A tryptophan near the end of the target chain lay at one side of our site, along with a stretch of helix rich in phenylalanine and leucine. The target was an Initiator Rep protein WH1 domain-containing protein from Lactobacillaceae, and its partner was a 65-residue minibinder. Plausible as they may seem, the structures and binding effects here were all computed, never measured.

The target sequence was: MTHNTFSIDSVNFDGLSKNELSLFFAVLTRMHHLRTTSVVFNFDELTWLTNDLEDDASIDDIIPETLADLSRTNITYDLGEGKARHDFFTRATTVDDQRIVSIQLNPDFEFLVQVDASKWKQQS

Our starting design, and first reference, was: SRREDLARRARRLLRENPESALGAIDYEILRRVVEAAEELGEGTDEPEVQFGSIMIEAREAWAAR

Predicted starting complex, target first:
């Protein structure tokens, strides 16, 4: 794994709903916990996405839009003569009607999720 | 500076959210950002600080919705 010399200026969450931001948290937490850039969620794990919707909302109908919205998450950083912009996820899709979601972090940012979590344990 | 700003925002989130509400990883990320801001000069942030800043920004965006 190679770490670039740039620093991230901002992450653009434009257009993400509260539930979609919650998916962003869940994705990064699982990637960090497993030290991987690729994670899978089954649809049952994502039922909380319907928390703010009418009882007739179907998770099957919500997931494609949620993944499309998540794909708009991007990072802006300075590269001299202007800002560079890069998608945070390179894949966010369902897999073969297996009722799972597969999400891939852009490999350029894998350094963000491979941090050693044992260094963060609280001590008294 | 950016790190001082992140530390202030992380302290606010820690104050407003007890450890049990944030989960261990989120709490430790926020605490690490505070420590880094107090210990490190300007320059390239450690991966832990950059990860923490992303989580802080996402939490703030979540709260604003």
């Amino acid at each position: 794994m190679t770490h670039n010399t740039f620093s991230i200026d901002s992450v653009n969450f434009d257009g993400l709903s509260k539930n979609e931001l919650s998916l962003f948290f869940a994705v990064l937490t699982r990637m960090h916990h497993l030290r991987t850039t690729s994670v899978v969620f089954n649809f049952d794990e994502l039922t909380w996405l319907t928390n703010d919707l009418e009882d007739d909302a179907s998770i099957d109908d919500i997931i494609p839009e949620t993944l499309a919205d998540l794909s708009r998450t991007n990072i802006t950083y300075d590269l001299g003569e202007g800002k560079a912009r890069h998608d945070f996820f390179t894949r966010a899709t369902t897999v073969d009607d297996q009722r799972i979601v597969s999400i891939q972090l852009n490999p350029d940012f894998e350094f963000l999720v491979q941090v050693d979590a044992s260094k963060w344990k609280q001590q008294s | 500076s950016r790190r001082e700003d992140l530390a202030r925002r992380a302290r606010r989130l820690l104050r407003e959210n007890p450890e049990s509400a944030l989960g261990a990883i989120d709490y430790e990320i926020l605490r690490r950002v505070v420590e880094a801001a107090e210990e490190l000069g300007e320059g390239t942030d450690e991966p832990e600080v950059q990860f923490g800043s992303i989580m802080i920004e996402a939490r703030e965006a979540w709260a604003a919705r």

The binder relied mainly on helix 3. Its F51, I54, M55 and A58 met hydrophobic target residues, among them F24, F25, L28 and L112, while its Q50 and R65 hydrogen-bonded to the target backbone.

The first mutant, P47Y+W62K, was predicted to be strongly affinity-lowering. Binder P47 had rested on target F111, and W62 had covered target K18 and L21 while hydrogen-bonding to S22. The mutant could not be placed reliably. Trading a broad ring for a positive charge beside a target lysine seemed unfavorable, although either edit could have been responsible.

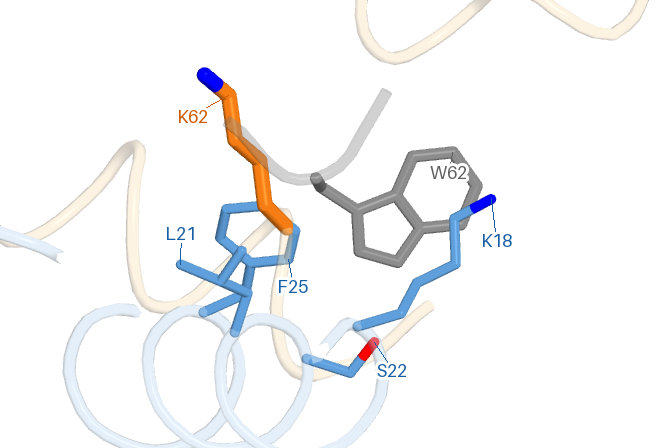
W62K is overlaid on the earlier pose, with the old side chain gray, the new one orange, and target K18, L21, S22 and F25 blue. Here and below, any dashes link polar atoms that lie close in one sampled model; the text goes by what most predictions agree on, which may be fewer bonds.

Our calculations indicated that I25R+Q50L heavily disfavored complex formation. Binder I25 had touched target T29, and Q50 had bonded to the backbone of target I8. No dependable binding mode emerged. Leucine's side chain cannot make that hydrogen bond, and arginine put a charge at a nonpolar contact, so both were suspects.

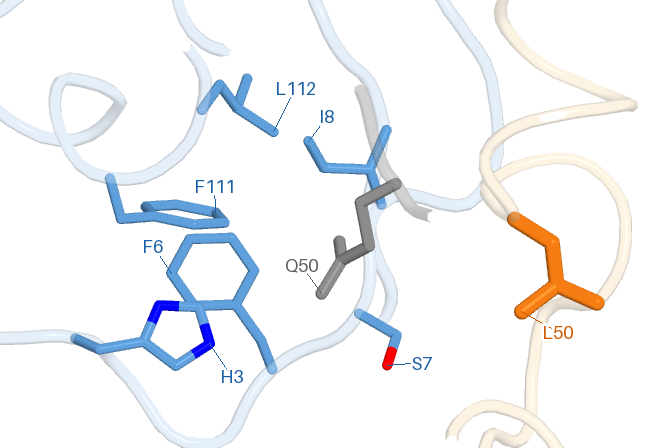
Q50L is overlaid on the earlier pose near target F6, S7, I8 and F111.

One would have expected I54V to bind far more weakly than the reference. Binder I54 had nestled among target V11, F24, F88 and L112, and with valine the pose became uncertain. Only one carbon was removed, which suggested that this hydrophobic pocket needed to be filled closely.

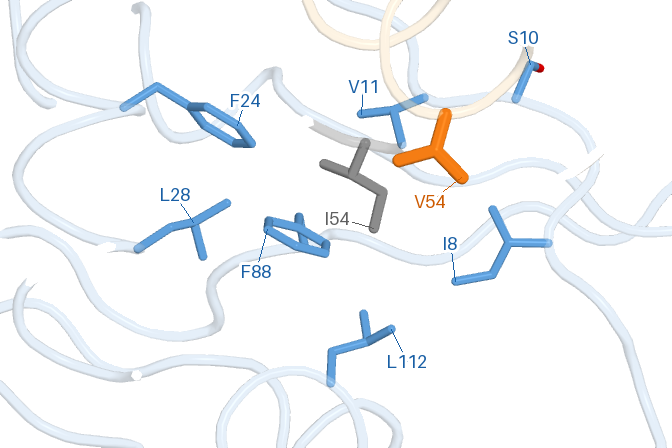
I54V is overlaid on the earlier pose among target V11, F24, F88 and L112.

For R32E+S53E+E57R+R59F, we noted improved predicted affinity, and this mutant became the reference. Binder position 32 made no steady contact before or after, but E53 now reached target I8, and R57 lay against V11, which the glutamate had only grazed. F59 took over arginine's contact with target F25, plausibly a better match of ring against ring. The pose also shifted, and binder Q50 lost its backbone hydrogen bond. No single edit could take the credit.

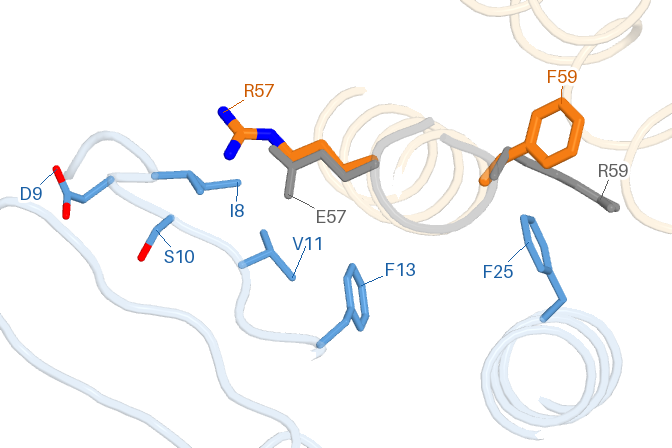
E57R and R59F appear with target I8, V11, F13 and F25.

Mutant E39L+F59M was classed by the modelling as affinity-lowering. Binder position 39 switched from target K121 to W120, the tryptophan beside the site. M59 still touched target F25, but the backbone of binder W62 lost a hydrogen bond to target K18. The cost may have come from losing the aromatic ring or from removing an acid near a lysine.

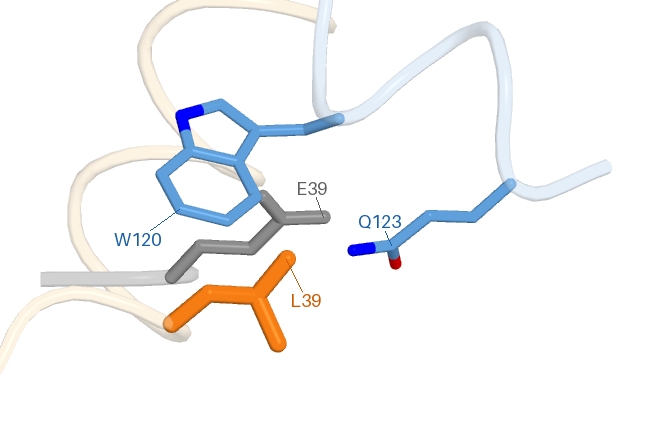
E39L is shown near target W120 and Q123, with the old binder overlaid on the new pose.

The calculations indicated that D45P+R57E favored complex formation, and we carried both edits forward. In the binder loop before helix 3, D45 had lacked a steady partner, whereas proline leaned on target W120. Position 57, a glutamate again, only brushed target V11 and F13, and binder E48 gained a hydrogen bond to target H32. Proline can stiffen a loop and sits well against aromatic rings, though its contribution was not isolated.

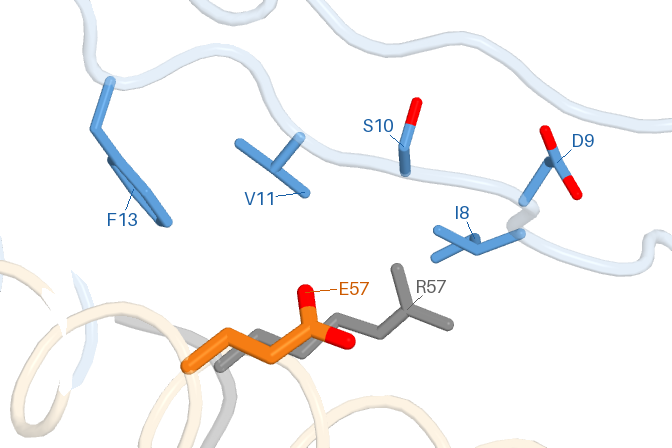
R57E appears beside target S10, V11 and F13.

We would have expected E46H to bind more weakly than this new reference. Binder E46 had no lasting target contact, while histidine touched target W120 and hydrogen-bonded to Q123. Those added contacts did not explain the decline.

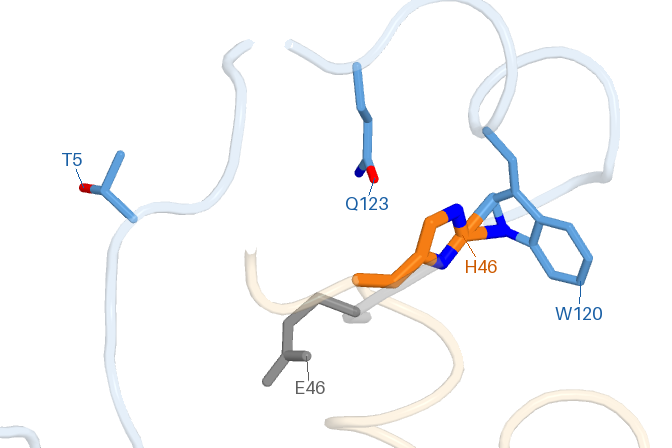
E46H is shown with target T5, W120 and Q123.

As for A58M+W62A, predicted affinity fell sharply. Binder A58 had fitted against target F13, F24 and F25; methionine reached toward I8, L28 and L112 in a shifted pose. Alanine at 62 gave up the tryptophan's contacts with target K18 and L21, touching F13 and F25. Crowding a close-fitting position while shrinking a large anchor may have unseated the helix, and binder I54 did lose target F24.

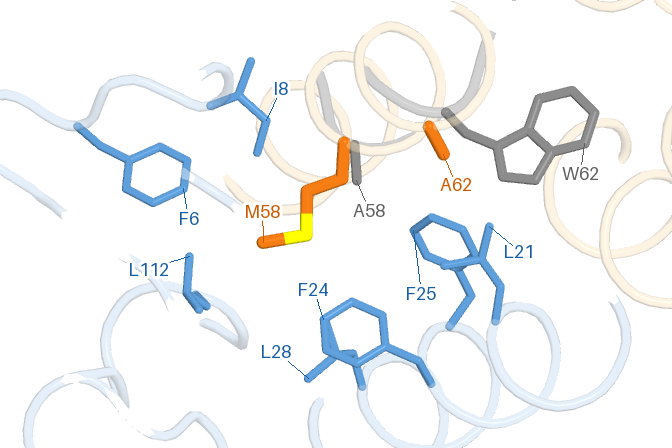
A58M and W62A appear among target L21, F24, F25 and L28, with the old binder overlaid on the new pose.

Mutant E46Y was predicted to be affinity-lowering, although tyrosine hydrogen-bonded to the backbone of target F6 where glutamate had made no steady contact. As with histidine, the contacts offered no explanation. An acid near the start of a helix often stabilizes it, so E46 may have served the binder's own fold.

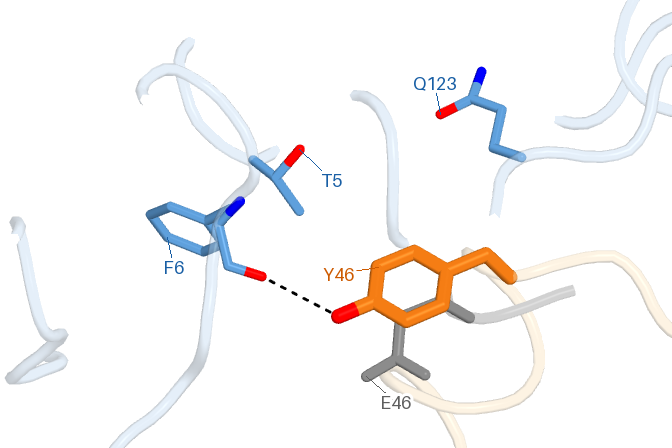
E46Y is shown beside target T5, F6 and Q123.

By our calculations, E46R+A61L strongly disfavored the complex. Arginine, like glutamate, found no steady partner. Leucine kept alanine's contact with target F13 and added L21, but hydrogen bonds were lost between binder R65 and the target F13 backbone, and between binder E48 and target H32. The larger residue may have disturbed the end of the helix, though losing E46 could also have contributed.

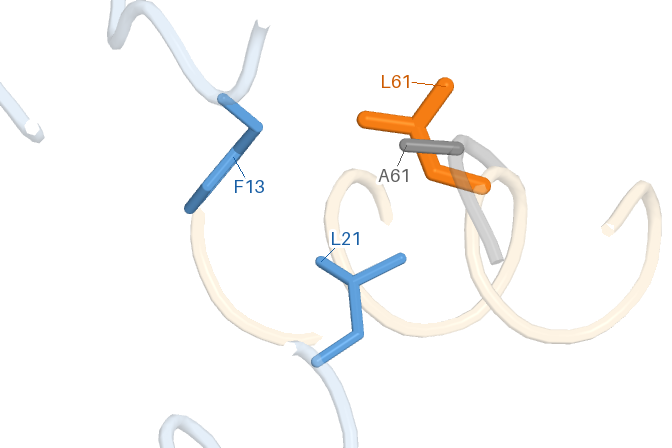
A61L appears with target F13 and L21.

One would have expected E28L+Q50L+I54F+F59R to hold the target far less tightly than the reference did, and no trustworthy pose was found. Binder E28 had made no steady contact, but Q50 had bonded to the target I8 backbone, I54 had filled the pocket around target F24 and F88, and F59 had met target F25. Phenylalanine may have been too bulky where valine had been too small, but the accompanying edits left that unproven.

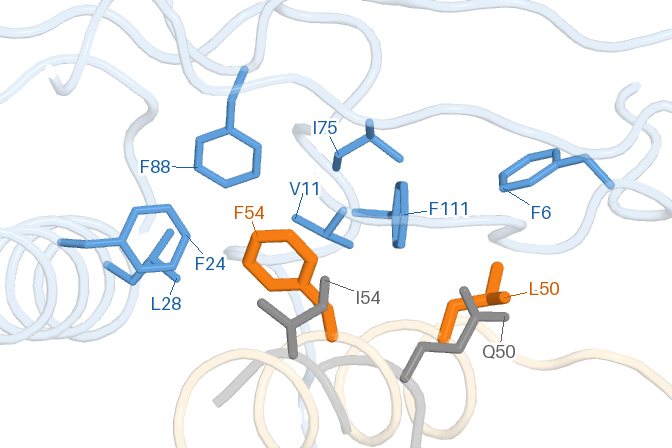
I54F and Q50L are shown with target F6, V11, F24 and F88.

With P47M+F51N+E57I+A58L, we noted a large loss of predicted affinity. Binder position 47 left target F111 and W120, and position 51 left target L28 and H32 for F111. I57 settled on target V11, previously only grazed. In the shifted pose, L58 kept alanine's partners and extended to target F88 and L112, while binder I54 lost target F24 and L112. As with methionine, a larger residue at 58 appeared to compete for the isoleucine's pocket.

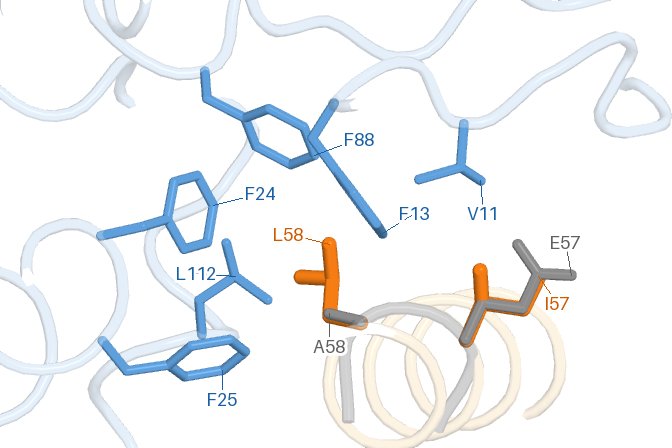
A58L and E57I appear near target V11, F13, F24 and F88, with the old binder overlaid on the new pose.

Mutant G52V was modelled as affinity-enhancing and became the reference. Neither glycine nor valine touched the target steadily. Elsewhere, binder D26 gained a contact with target F25, and the W62 backbone lost its bond to target K18. The benefit may have been indirect, since replacing a flexible glycine can steady a helix.

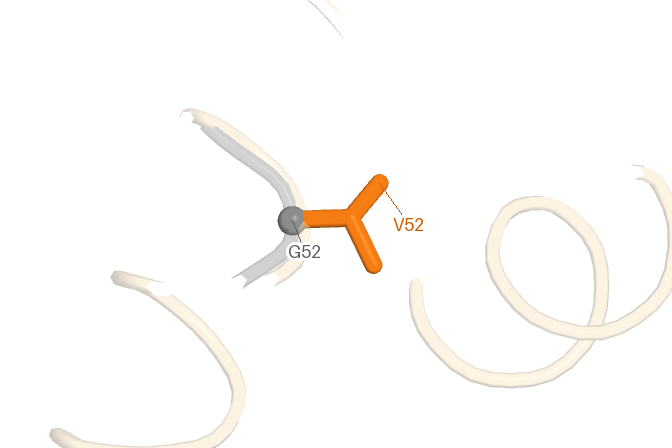
G52V is shown with no target residue close enough to be drawn.

Our calculations indicated that E48A favored complex formation, so it too was kept. Binder position 48 exchanged a hydrogen bond to target H32 for a contact with target W120. Binder A36 and V52 also closed in on that tryptophan, and Q50 gained a hydrogen bond to target Y77. A small nonpolar side chain probably let the ring settle where a charged one had hindered it.

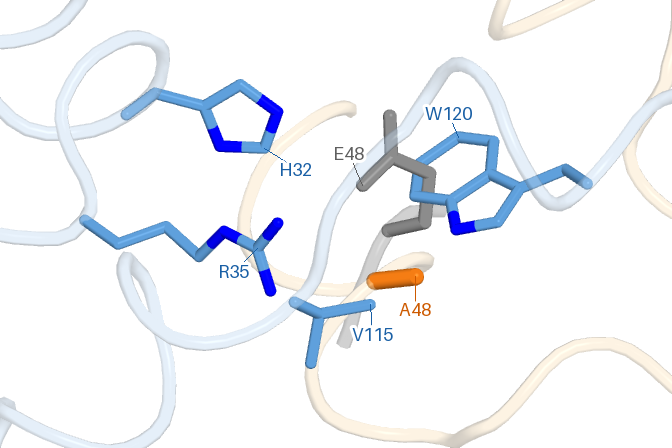
E48A appears with target H32, R35, V115 and W120.

Compared with that reference, F51Q would have been expected to bind much more weakly. Binder F51 had lain against target L28 and H32. Glutamine turned to target L112 and bonded to its backbone, while binder A36 and V52 lost target W120, and binder E32 lost its bond to target H33. A new hydrogen bond apparently could not replace the burial of an aromatic ring.

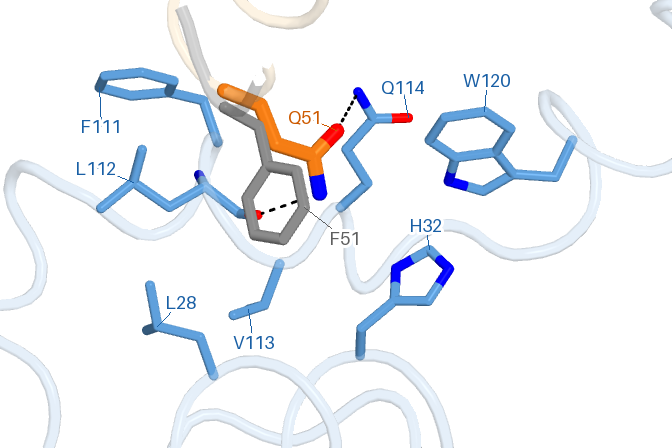
F51Q is shown among target L28, H32, L112 and W120.

Regarding G43D, predicted affinity stayed about the same, and the reference was retained. This binder loop position had no steady target contact with either residue. Binder V52 lost its contact with target W120, seemingly at little cost.

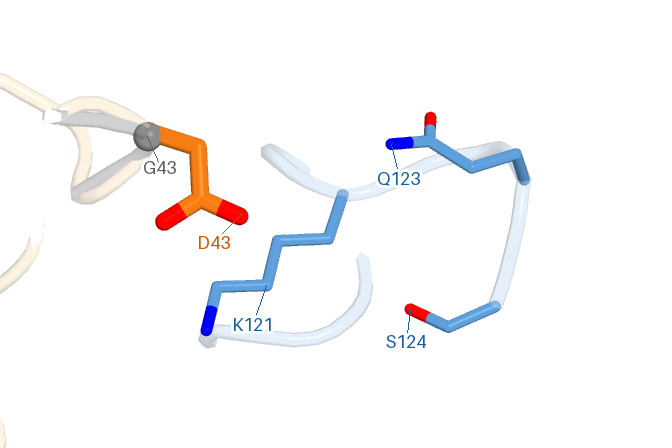
G43D appears near target K121, Q123 and S124.

The best design overall carried R32E+D45P+E48A+G52V+S53E+R59F and was predicted to bind far better than the start, with a confidently modelled interface.

Its sequence was: SRREDLARRARRLLRENPESALGAIDYEILREVVEAAEELGEGTPEPAVQFVEIMIEAFEAWAAR

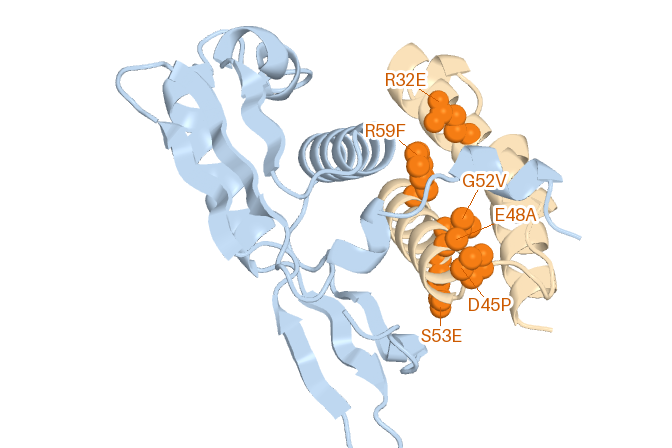
The whole final complex is shown with the target pale blue, the binder pale orange, and side chains that differ from the start as orange spheres.

So what did this target want from a binder? The predictions favored a helix with closely matched hydrophobic side chains: aromatic F51 against target L28 and H32, I54 in the pocket of target F24, F88 and L112, and M55 beside target F25 and L28. On the less direct evidence of combined edits, they also favored small alanines at 58 and 61, F59 on target F25, W62 across target K18 and L21, and P47 on target F111. Binder Q50 and R65 supplied hydrogen bonds to the target backbone at either end.

Around target W120, the predictions preferred compact nonpolar residues, namely binder A48 and V52, and they favored keeping glutamate at 46 despite its lack of a steady partner. The changes to avoid were shrinking I54, making position 51 polar and, more tentatively, enlarging positions 54, 58 or 61 or removing the ring of W62. Extra hydrogen bonds alone did not ensure better predicted binding, least of all when they came at the expense of hydrophobic fit.